The target, a GCN5-related N-acetyltransferase from the Terrabacteria group, has the sequence: MRPASVEEAAVASDILSEAARWLMERGQTLWHLEELTPELLRLVARQGELFLAYWQGQAVGTLIYQHTDPLFWPEVPAGTSAFVHKVAVRRAVAGQGVAAAMLAWAQERARAEGLAFLRLDTDFNRPKLRSFYEGLGFVCVGEKRVTRMGYPLHVALYELKL

The starting design, a minibinder of 75 residues, has the sequence: NSSEEEKEERRKQTLKEIKAQKKFLKKMIGPEKLFKALEKIAKEVEEESPGASELEKLEAFMDKLGEIALNYMNF

Predicted structure:
């Protein structure tokens, strides 16, 4: 995993859009394409919060790594947690441990920063995805219902104590 | 010459990003809250940078709007 340059935001956009389309085709819509544009991801990259995983010289995965999450974790004090969002890998490498390696990287980064928790949210109604995070040591500590991009979402809130 | 071309490219990219941020925020918080946020940001930019160039003010506007948009990129 390494920080994406602002120019590499387009690469992250492509990876995320691939994942979003795949989920939409399966009736599991999570992200909408208008939130995954290169222009919006340049904002995230400029903050140093956008990361790419390279395998054999190719960008195959991405995540957003942040230190606040006012939407899902408004009560969490600054400086105590890292938050990962928009974890995605290309379909060609799905199921080959890339996502687990990306999350292991995020855990080590959060530990090196002296943080108490690594946190995320995921679709409440996706038991295989929830089991994946639980298998990595994440514990469900809540749930939340929101409307996002005009659509209802039900998320499970997960934390990993560092 | 290259300075003027560089400034024009910065302006075009900044406007493109502001447009994307506005479109995204309109969907997240609605048009009324977006309008109020835009008014507040415009006022803050003028008050904090009274002698700044038009391009500098535009870039500051993008940065402030982006700070708000980042709060909703968390999913």
């Amino acid at each position: 995993m390494r920080p994406a340059s602002v120019e590499e935001a387009a690469v992250a956009s492509d990876i995320l859009s691939e994942a979003a389309r795949w989920l939409m085709e399966r009736g599991q819509t999570l992200w909408h394409l208008e939130e995954l544009t290169p222009e919006l991801l340049r904002l995230v990259a400029r903050q140093g919060e956008l990361f790419l995983a390279y395998w054999q010289g190719q960008a195959v995965g991405t995540l957003i790594y942040q230190h606040t999450d006012p939407l899902f974790w408004p009560e969490v004090p600054a400086g105590t947690s890292a938050f990962v969002h928009k974890v995605a890998v290309r379909r060609a490498v799905a199921g080959q441990g890339v996502a687990a390696a990306m999350l292991a990287w995020a855990q080590e980064r959060a530990r090196a920063e002296g943080l108490a928790f690594l946190r995320l949210d995921t679709d409440f109604n996706r038991p295989k995805l929830r089991s994946f995070y639980e298998g990595l040591g994440f514990v469900c500590v809540g749930e939340k219902r929101v409307t996002r991009m005009g659509y209802p979402l039900h998320v499970a809130l997960y934390e990993l104590k560092l | 010459n290259s300075s003027e071309e560089e400034k024009e490219e910065r302006r075009k990219q900044t406007l493109k990003e502001i447009k994307a941020q506005k479109k995204f925020l309109k969907k997240m918080i609605g048009p009324e809250k977006l309008f109020k946020a835009l008014e507040k940001i415009a006022k803050e930019v003028e008050e904090e940078s009274p002698g700044a160039s038009e391009l500098e003010k535009l870039e500051a506007f993008m940065d402030k709007l982006g700070e708000i948009a980042l709060n909703y990129m968390n999913f």

The site has two parts. On a helical face of the target, hydrophobic Leu40, Leu43 and Val44 lie among Glu34, Glu39, Arg42, Arg46 and Gln47, and the binder meets this face with helices 1 and 3. Nearby, target strands and loops form a pocket that includes Leu30, Phe72, His85, Lys86, Asp121, Arg148 and Leu153. It receives the binder's C-terminal tail, which runs from Met73 to Phe75. All structures here are computed, so every effect on binding is a prediction rather than a measurement.

The first variant, Glu17→Asp/Asn74→Glu, is predicted to bind far more weakly than its parent, the best design so far and initially the starting one. In the parent, binder Glu17 forms salt bridges with target Arg42 and Arg46, while Asn74 in the tail hydrogen-bonds to target Asp69. The variant cannot be placed reliably on the target. A shorter aspartate may struggle to reach the arginines, and a glutamate may be repelled by Asp69.

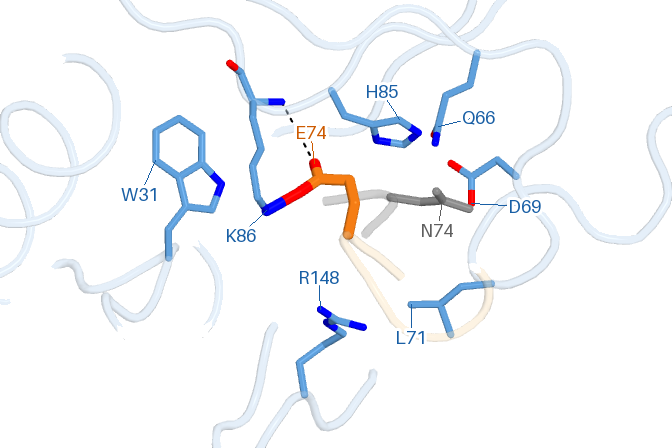
Binder Asn74→Glu, with the old side chain in gray, the new one in orange, and target residues including Asp69, His85 and Lys86 in blue. Dashes in these pictures mark polar contacts in a single prediction; the text follows the consensus of the predictions, so the two can differ.

Leu70→Asp/Asn71→Val is predicted to be harmful. From binder helix 3, Leu70 normally rests against target Leu43, Val44 and Gln47, and Asn71 touches target Pro70. No dependable model of the new complex emerges, but pressing a carboxylate onto that largely nonpolar patch would plausibly strip it of water with little in return.

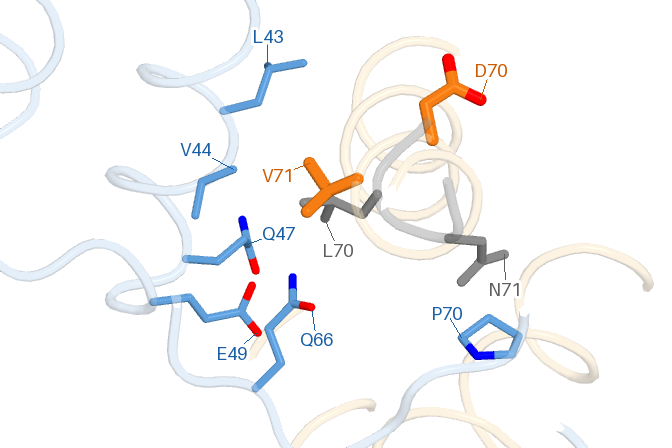
Binder Leu70→Asp/Asn71→Val beside target Leu43, Val44, Gln47 and Pro70.

With Glu17→Gln/Met62→Phe, the modelled interaction gets much weaker. Glutamine preserves the length of binder Glu17 but lacks the charge that pairs with the target arginines, which suggests that charge matters here. However, the bound arrangement is uncertain, and a rigid ring in place of Met62, a helix 3 residue that only grazes target Arg46, could also contribute.

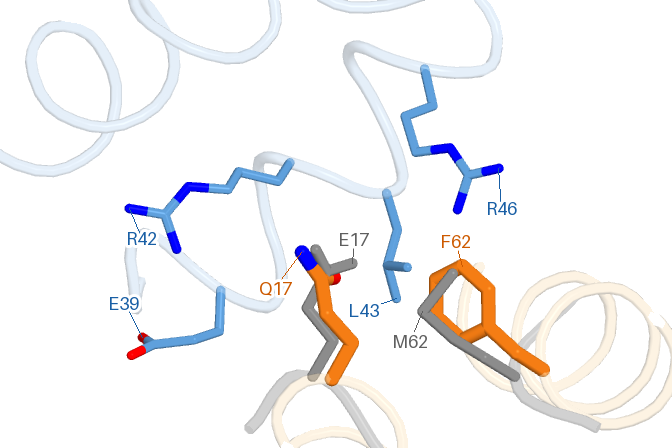
Binder Glu17→Gln/Met62→Phe with target Glu39, Arg42, Leu43 and Arg46.

Asn71→Leu/Asn74→His is predicted to be harmless but no real help, and is not retained. Binder Leu71 makes no consistent contact with the target. His74 gives up the hydrogen bond to target Asp69, yet lies against Asp69 and Pro70 and keeps a backbone-mediated bond to His85. Neither binder asparagine appears indispensable.

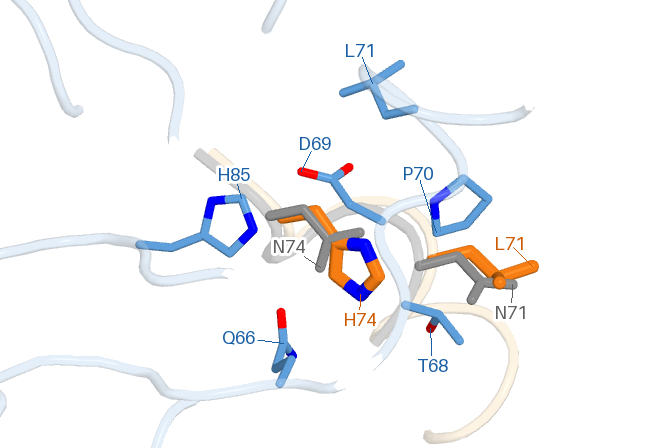
Binder Asn71→Leu/Asn74→His near target Asp69, Pro70 and His85.

A large predicted loss follows Lys16→His/Met73→Asp. In the parent, Lys16 on helix 1 forms a salt bridge with target Glu39, and Met73 covers target Leu40 and Val44. The variant has no well-defined binding mode. Histidine, being shorter and mostly neutral, probably cannot maintain the salt bridge, while aspartate would bring a charge to a hydrophobic surface.

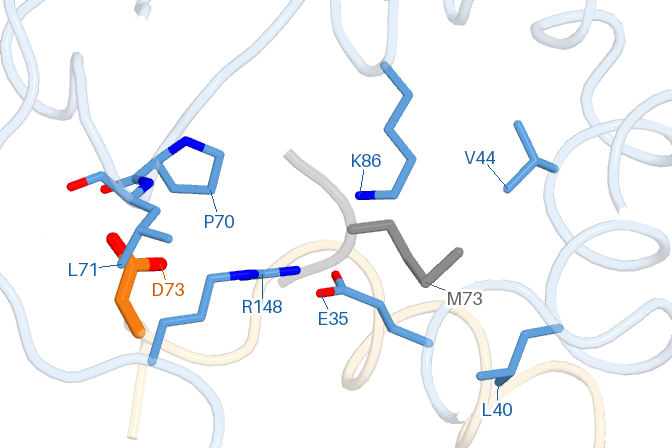
Binder Met73→Asp, laid onto the parent's pose, with target Leu40, Val44 and Lys86.

Gln13→Ile/Asn74→Asp is predicted to diminish binding. Binder Gln13, on helix 1, originally lies against target Arg42, but neither replacement can be located with confidence. Aspartate resembles asparagine in shape, although it cannot donate a hydrogen bond to target Asp69. As with glutamate at position 74, repulsion between acids is a reasonable, unproven explanation.

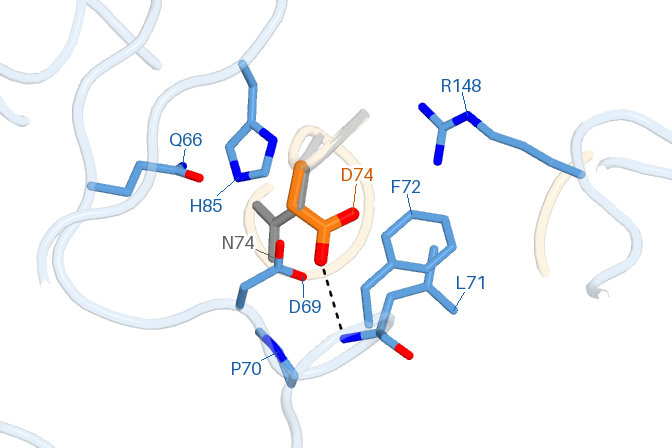
Binder Asn74→Asp among target Asp69, Leu71, Phe72 and His85.

Predicted binding is essentially unchanged by Gln21→Ile/Asn71→Gln, so the parent stays. On binder helix 1, Ile21 settles against target Leu43, which Gln21 only brushes. Meanwhile, binder residue 71 loses its hold on target Pro70, and Glu17 lies less closely against target Arg42. These small changes may offset one another, or each may matter little.

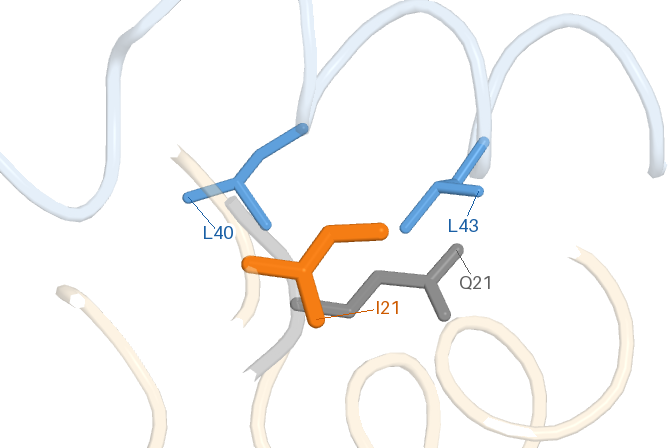
Binder Gln21→Ile next to target Leu40 and Leu43.

The Gln13→Trp/Met73→His variant is predicted to bind much more weakly. Its placement is unreliable, leaving the parent's contacts as the only guide. A polar imidazole is probably a poor substitute for flexible methionine against target Leu40 and Val44, and a bulky tryptophan beside target Arg42 may add to the cost.

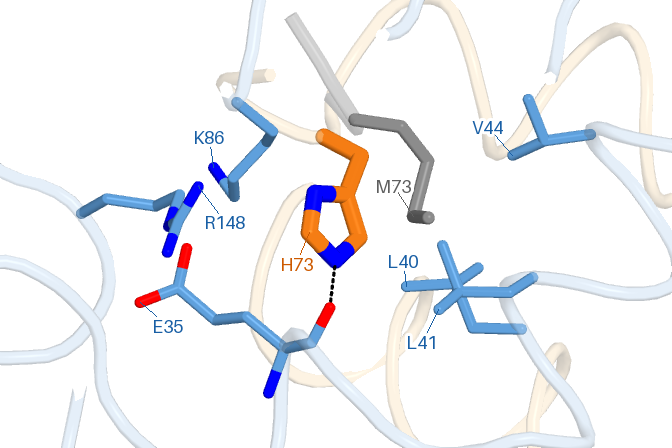
Binder Met73→His with target Glu35, Leu40 and Val44.

Glu17→Lys/Ala69→Ile is predicted to be very harmful. The first substitution reverses the charge facing target Arg42 and Arg46, and the second enlarges a helix 3 residue that scarcely reaches target Leu43. Repulsion from the arginines would fit the earlier losses involving binder Glu17, although without a trustworthy structure, crowding by isoleucine cannot be excluded.

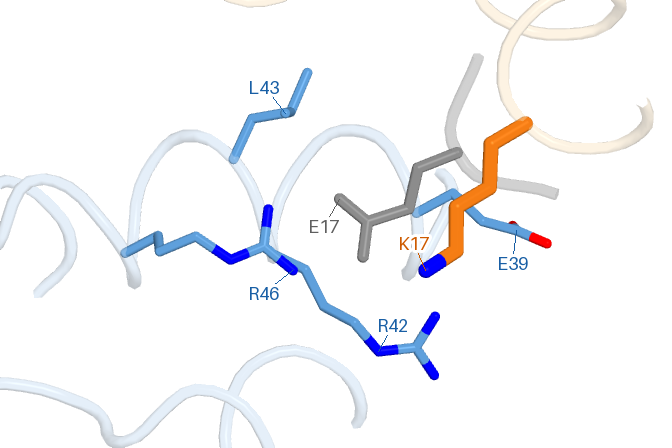
Binder Glu17→Lys opposite target Glu39, Arg42 and Arg46.

Glu67→Gln/Phe75→Ile is predicted to boost binding greatly, and this variant becomes the parent. On binder helix 3, Glu67 has no lasting target contact, whereas Gln67 hydrogen-bonds to target Gln47. At the binder's terminus, Ile75 gives up the ring's contact with target Trp31 but still nestles among Leu30, Phe72, Arg148 and Leu153. It also bonds main chain to main chain with target Lys86 and makes a backbone-mediated hydrogen bond to Asp121.

Neighbouring residues adjust too: binder Asn74 now lies against target Leu71 and Phe72, and binder Leu70 gains a backbone-mediated bond to target Gln66. A smaller hydrophobic terminus may let the tail seat better, but this pair alone cannot show how the two substitutions share the gain.

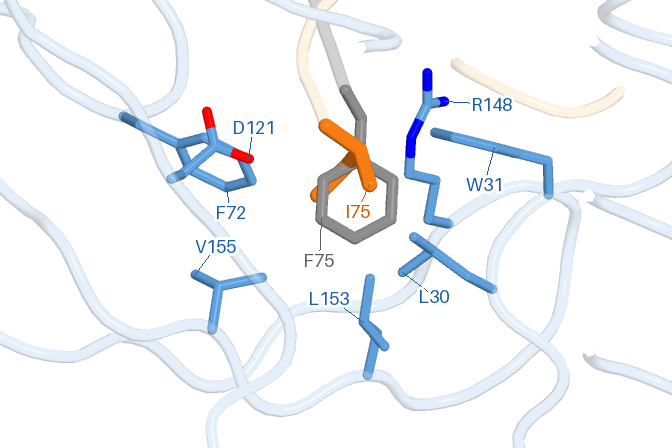
Binder Phe75→Ile among target Leu30, Trp31, Phe72, Asp121 and Leu153.

The modelled interaction gets far weaker with Phe24→Val/Leu70→Ser. In the parent, Phe24 on helix 1 spans target Glu35, Leu40 and Met149, while Leu70 covers target Leu43 and Val44. The variant finds no convincing bound position. Shrinking both side chains probably removes too much of the nonpolar surface that holds the helices in place.

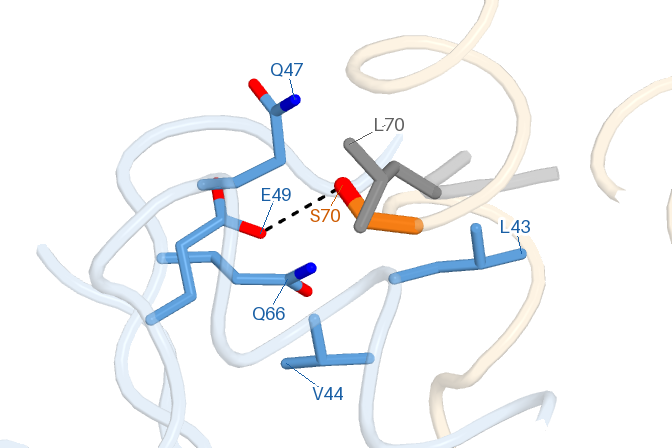
Binder Leu70→Ser facing target Leu43, Val44 and Gln47.

Gln13→Met/Ile75→Gln brings a large predicted loss. Binder Met13 still touches target Arg42, and Gln75 stays in the pocket, even adding hydrogen bonds to target Trp31 and His85. However, binder Asn74 loses contact with target Phe72, and the bond between binder Leu70 and target Gln66 disappears. The new bonds may not repay the cost of burying an amide among hydrophobic residues.

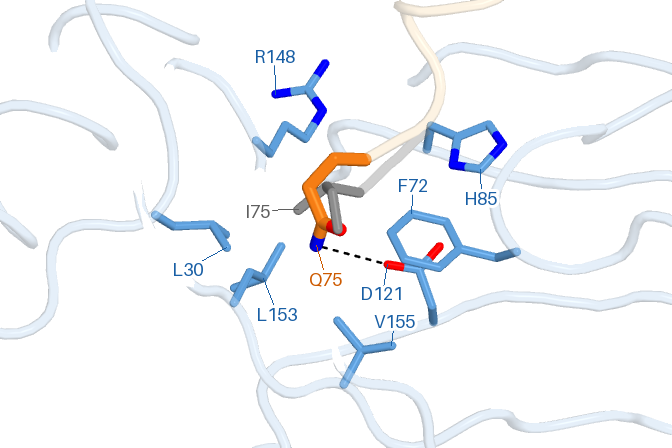
Binder Ile75→Gln with target Leu30, Phe72, His85 and Asp121.

The Ala69→Val/Asn74→Thr variant is predicted to bind more tightly, and both substitutions are carried forward into the new parent. Binder Val69 makes a proper contact with target Leu43, where alanine falls short. Binder Thr74 exchanges the hydrogen bond to target Asp69 for one to Arg148 while staying against Leu71 and Phe72. Either the added hydrophobic packing or the new partner for the tail could account for the gain.

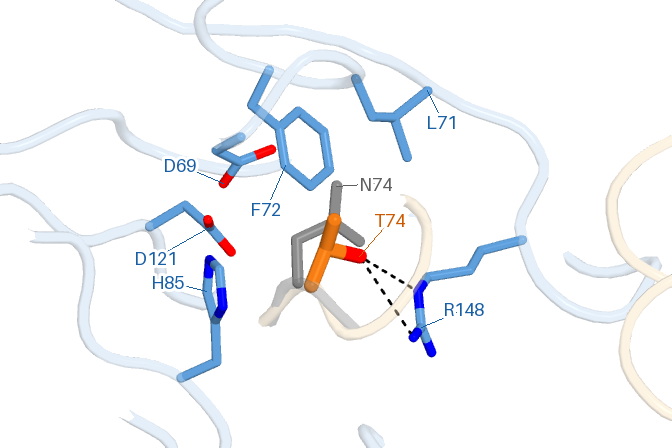
Binder Asn74→Thr near target Asp69, Leu71, Phe72 and Arg148.

Ala20→Met/Asn71→Asp is predicted to diminish binding sharply. Binder Ala20 sits against target Glu39 and Leu40, but the larger methionine touches only Glu39, suggesting that helix 1 has little room here. Binder Asp71 still meets target Pro70. Although that position accepts leucine and glutamine in earlier variants, a negative charge near the target loop bearing Asp69 may be less welcome.

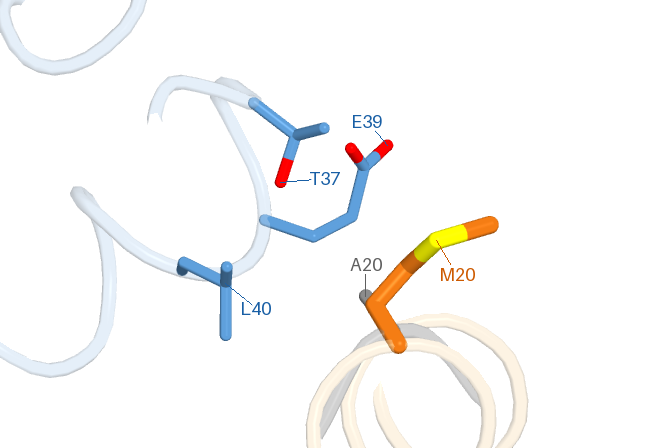
Binder Ala20→Met beside target Thr37, Glu39 and Leu40.

For Gln13→Tyr/Leu70→Gln, the predicted loss is large. Binder Tyr13 preserves the contact with target Arg42. Binder Gln70 gains a hydrogen bond to target Glu49 but leaves Leu43 and Val44, and the tail loses its bond to target Asp121 and its contacts with Leu71 and Val155. Together with the aspartate and serine variants, this suggests that position 70 needs a hydrophobic side chain.

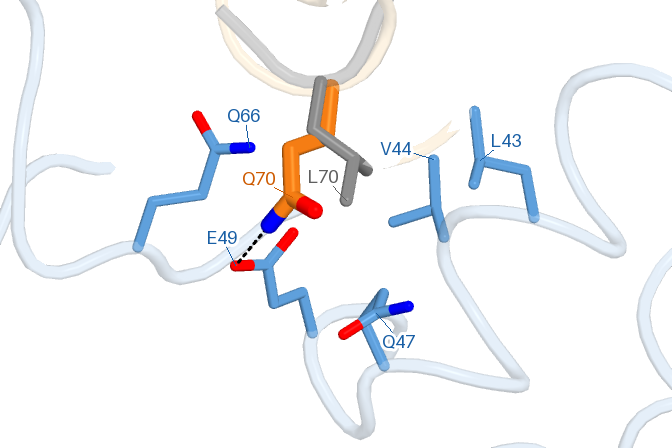
Binder Leu70→Gln with target Leu43, Val44, Gln47 and Glu49.

Gly66→Ile/Asn71→Lys is predicted to be strongly harmful. Binder Gly66, on helix 3, lies just within reach of target Leu43, so a branched side chain there might push the helix away. The complex is too uncertain to confirm this, or to rule out an effect of the lysine near target Pro70.

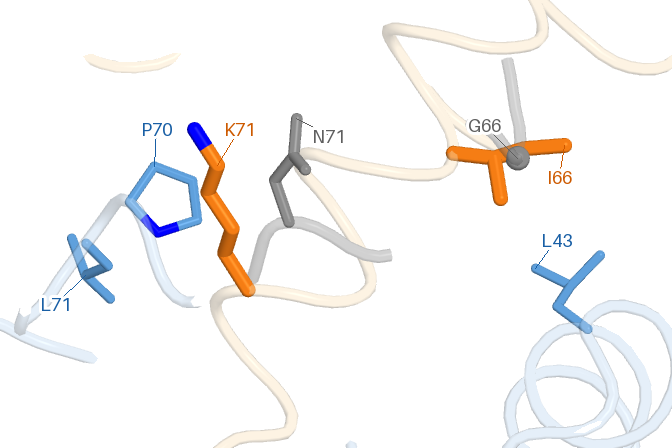
Binder Gly66→Ile/Asn71→Lys near target Leu43, Pro70 and Leu71.

Lys27→Thr/Val69→Met makes the modelled interaction much weaker. On binder helix 1, Thr27 still touches target Met149 but cannot reproduce the lysine's salt bridge to Glu34, and binder Met28 loses its own contact with Met149. Binder Met69 reaches target Leu40 as well as Leu43. That extra packing apparently fails to make up for the lost charge pair, though the longer side chain may itself disturb the fit.

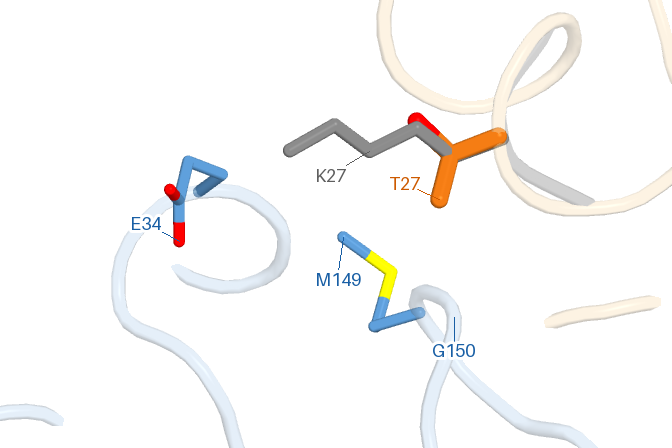
Binder Lys27→Thr beside target Glu34, Met149 and Gly150.

The Lys16→Asn/Met73→Gln variant is predicted to bind more weakly. Binder Asn16 hardly reaches target Glu39, so the salt bridge is gone, and binder Gln73 moves from target Leu40 and Val44 to the more polar Gln66 and His85. Binder Tyr72 also loses its backbone-mediated bond to target Arg148. The missing charge pair and the vacated hydrophobic patch are both plausible causes.

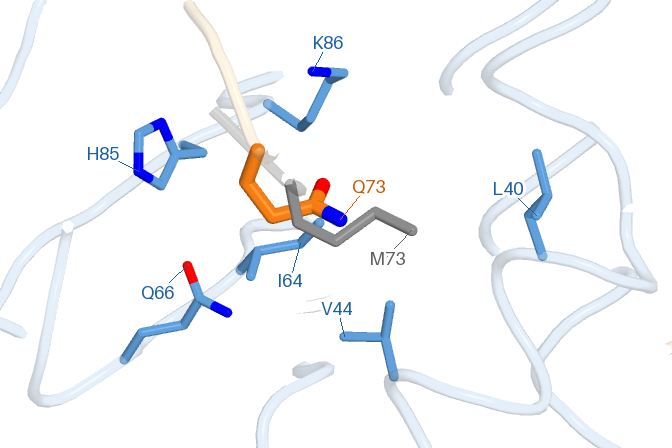
Binder Met73→Gln among target Leu40, Val44, Gln66 and His85.

Lys16→Arg/Ile75→Phe gives a predicted loss. Despite keeping the positive charge, binder Arg16 forms no salt bridge with target Glu39, and binder Ala20 also loses contact with that residue. The restored Phe75 retains the isoleucine's pocket contacts and adds a backbone-mediated bond to target Trp31. The contacts therefore point toward position 16 and do not explain any preference for isoleucine over phenylalanine.

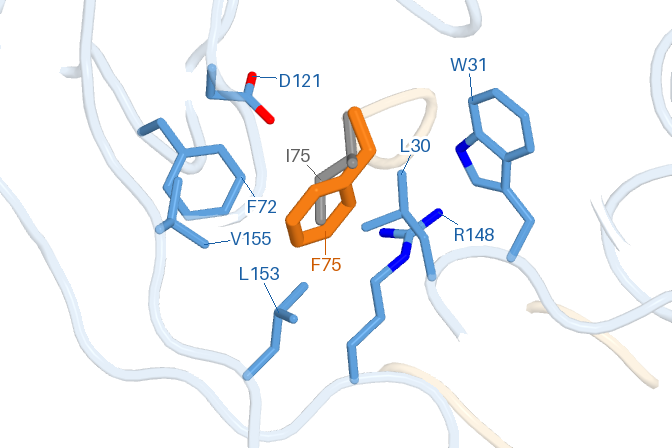
Binder Ile75→Phe with target Leu30, Trp31, Phe72 and Leu153.

The best design overall carries Glu67→Gln/Ala69→Val/Asn74→Thr/Phe75→Ile. It is predicted to bind far more tightly than the starting design, and its interface is modelled with confidence.

Its sequence is: NSSEEEKEERRKQTLKEIKAQKKFLKKMIGPEKLFKALEKIAKEVEEESPGASELEKLEAFMDKLGQIVLNYMTI

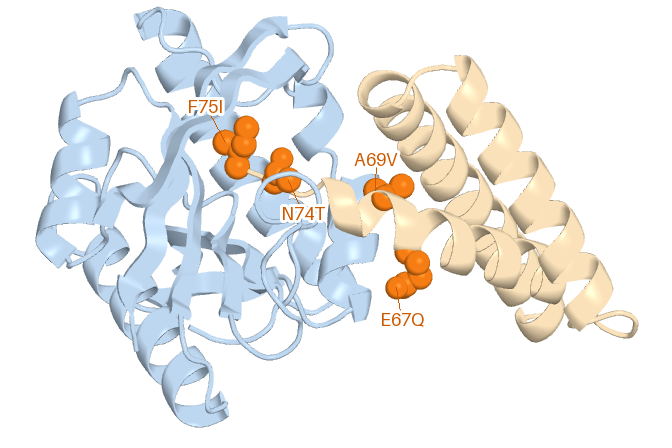
The whole final complex, with the target in pale blue, the binder in pale orange and the side chains that differ from the start as orange spheres.

Because the substitutions come in pairs, preferences at single positions remain inferences. On binder helix 1, the predictions favor charges that match the target in both sign and reach: Lys16 for target Glu39, Glu17 for target Arg42 and Arg46, and Lys27 for target Glu34. Over the target's Leu40, Leu43 and Val44, they favor hydrophobic binder residues, namely Phe24, Leu70 and Met73, supported by a compact Val69. They also favor a neutral amide at binder position 67 to meet target Gln47, threonine at 74 to bond with target Arg148, and a hydrophobic residue such as isoleucine at 75, with its main chain paired to that of target Lys86.

Binder positions 21 and 71 appear to allow some neutral replacements. The predictions disfavor disrupting the helix 1 salt bridges, adding bulk at 20 or 66, placing an acid at 74, and putting polar side chains at 70, 73 or 75, even where these make new hydrogen bonds.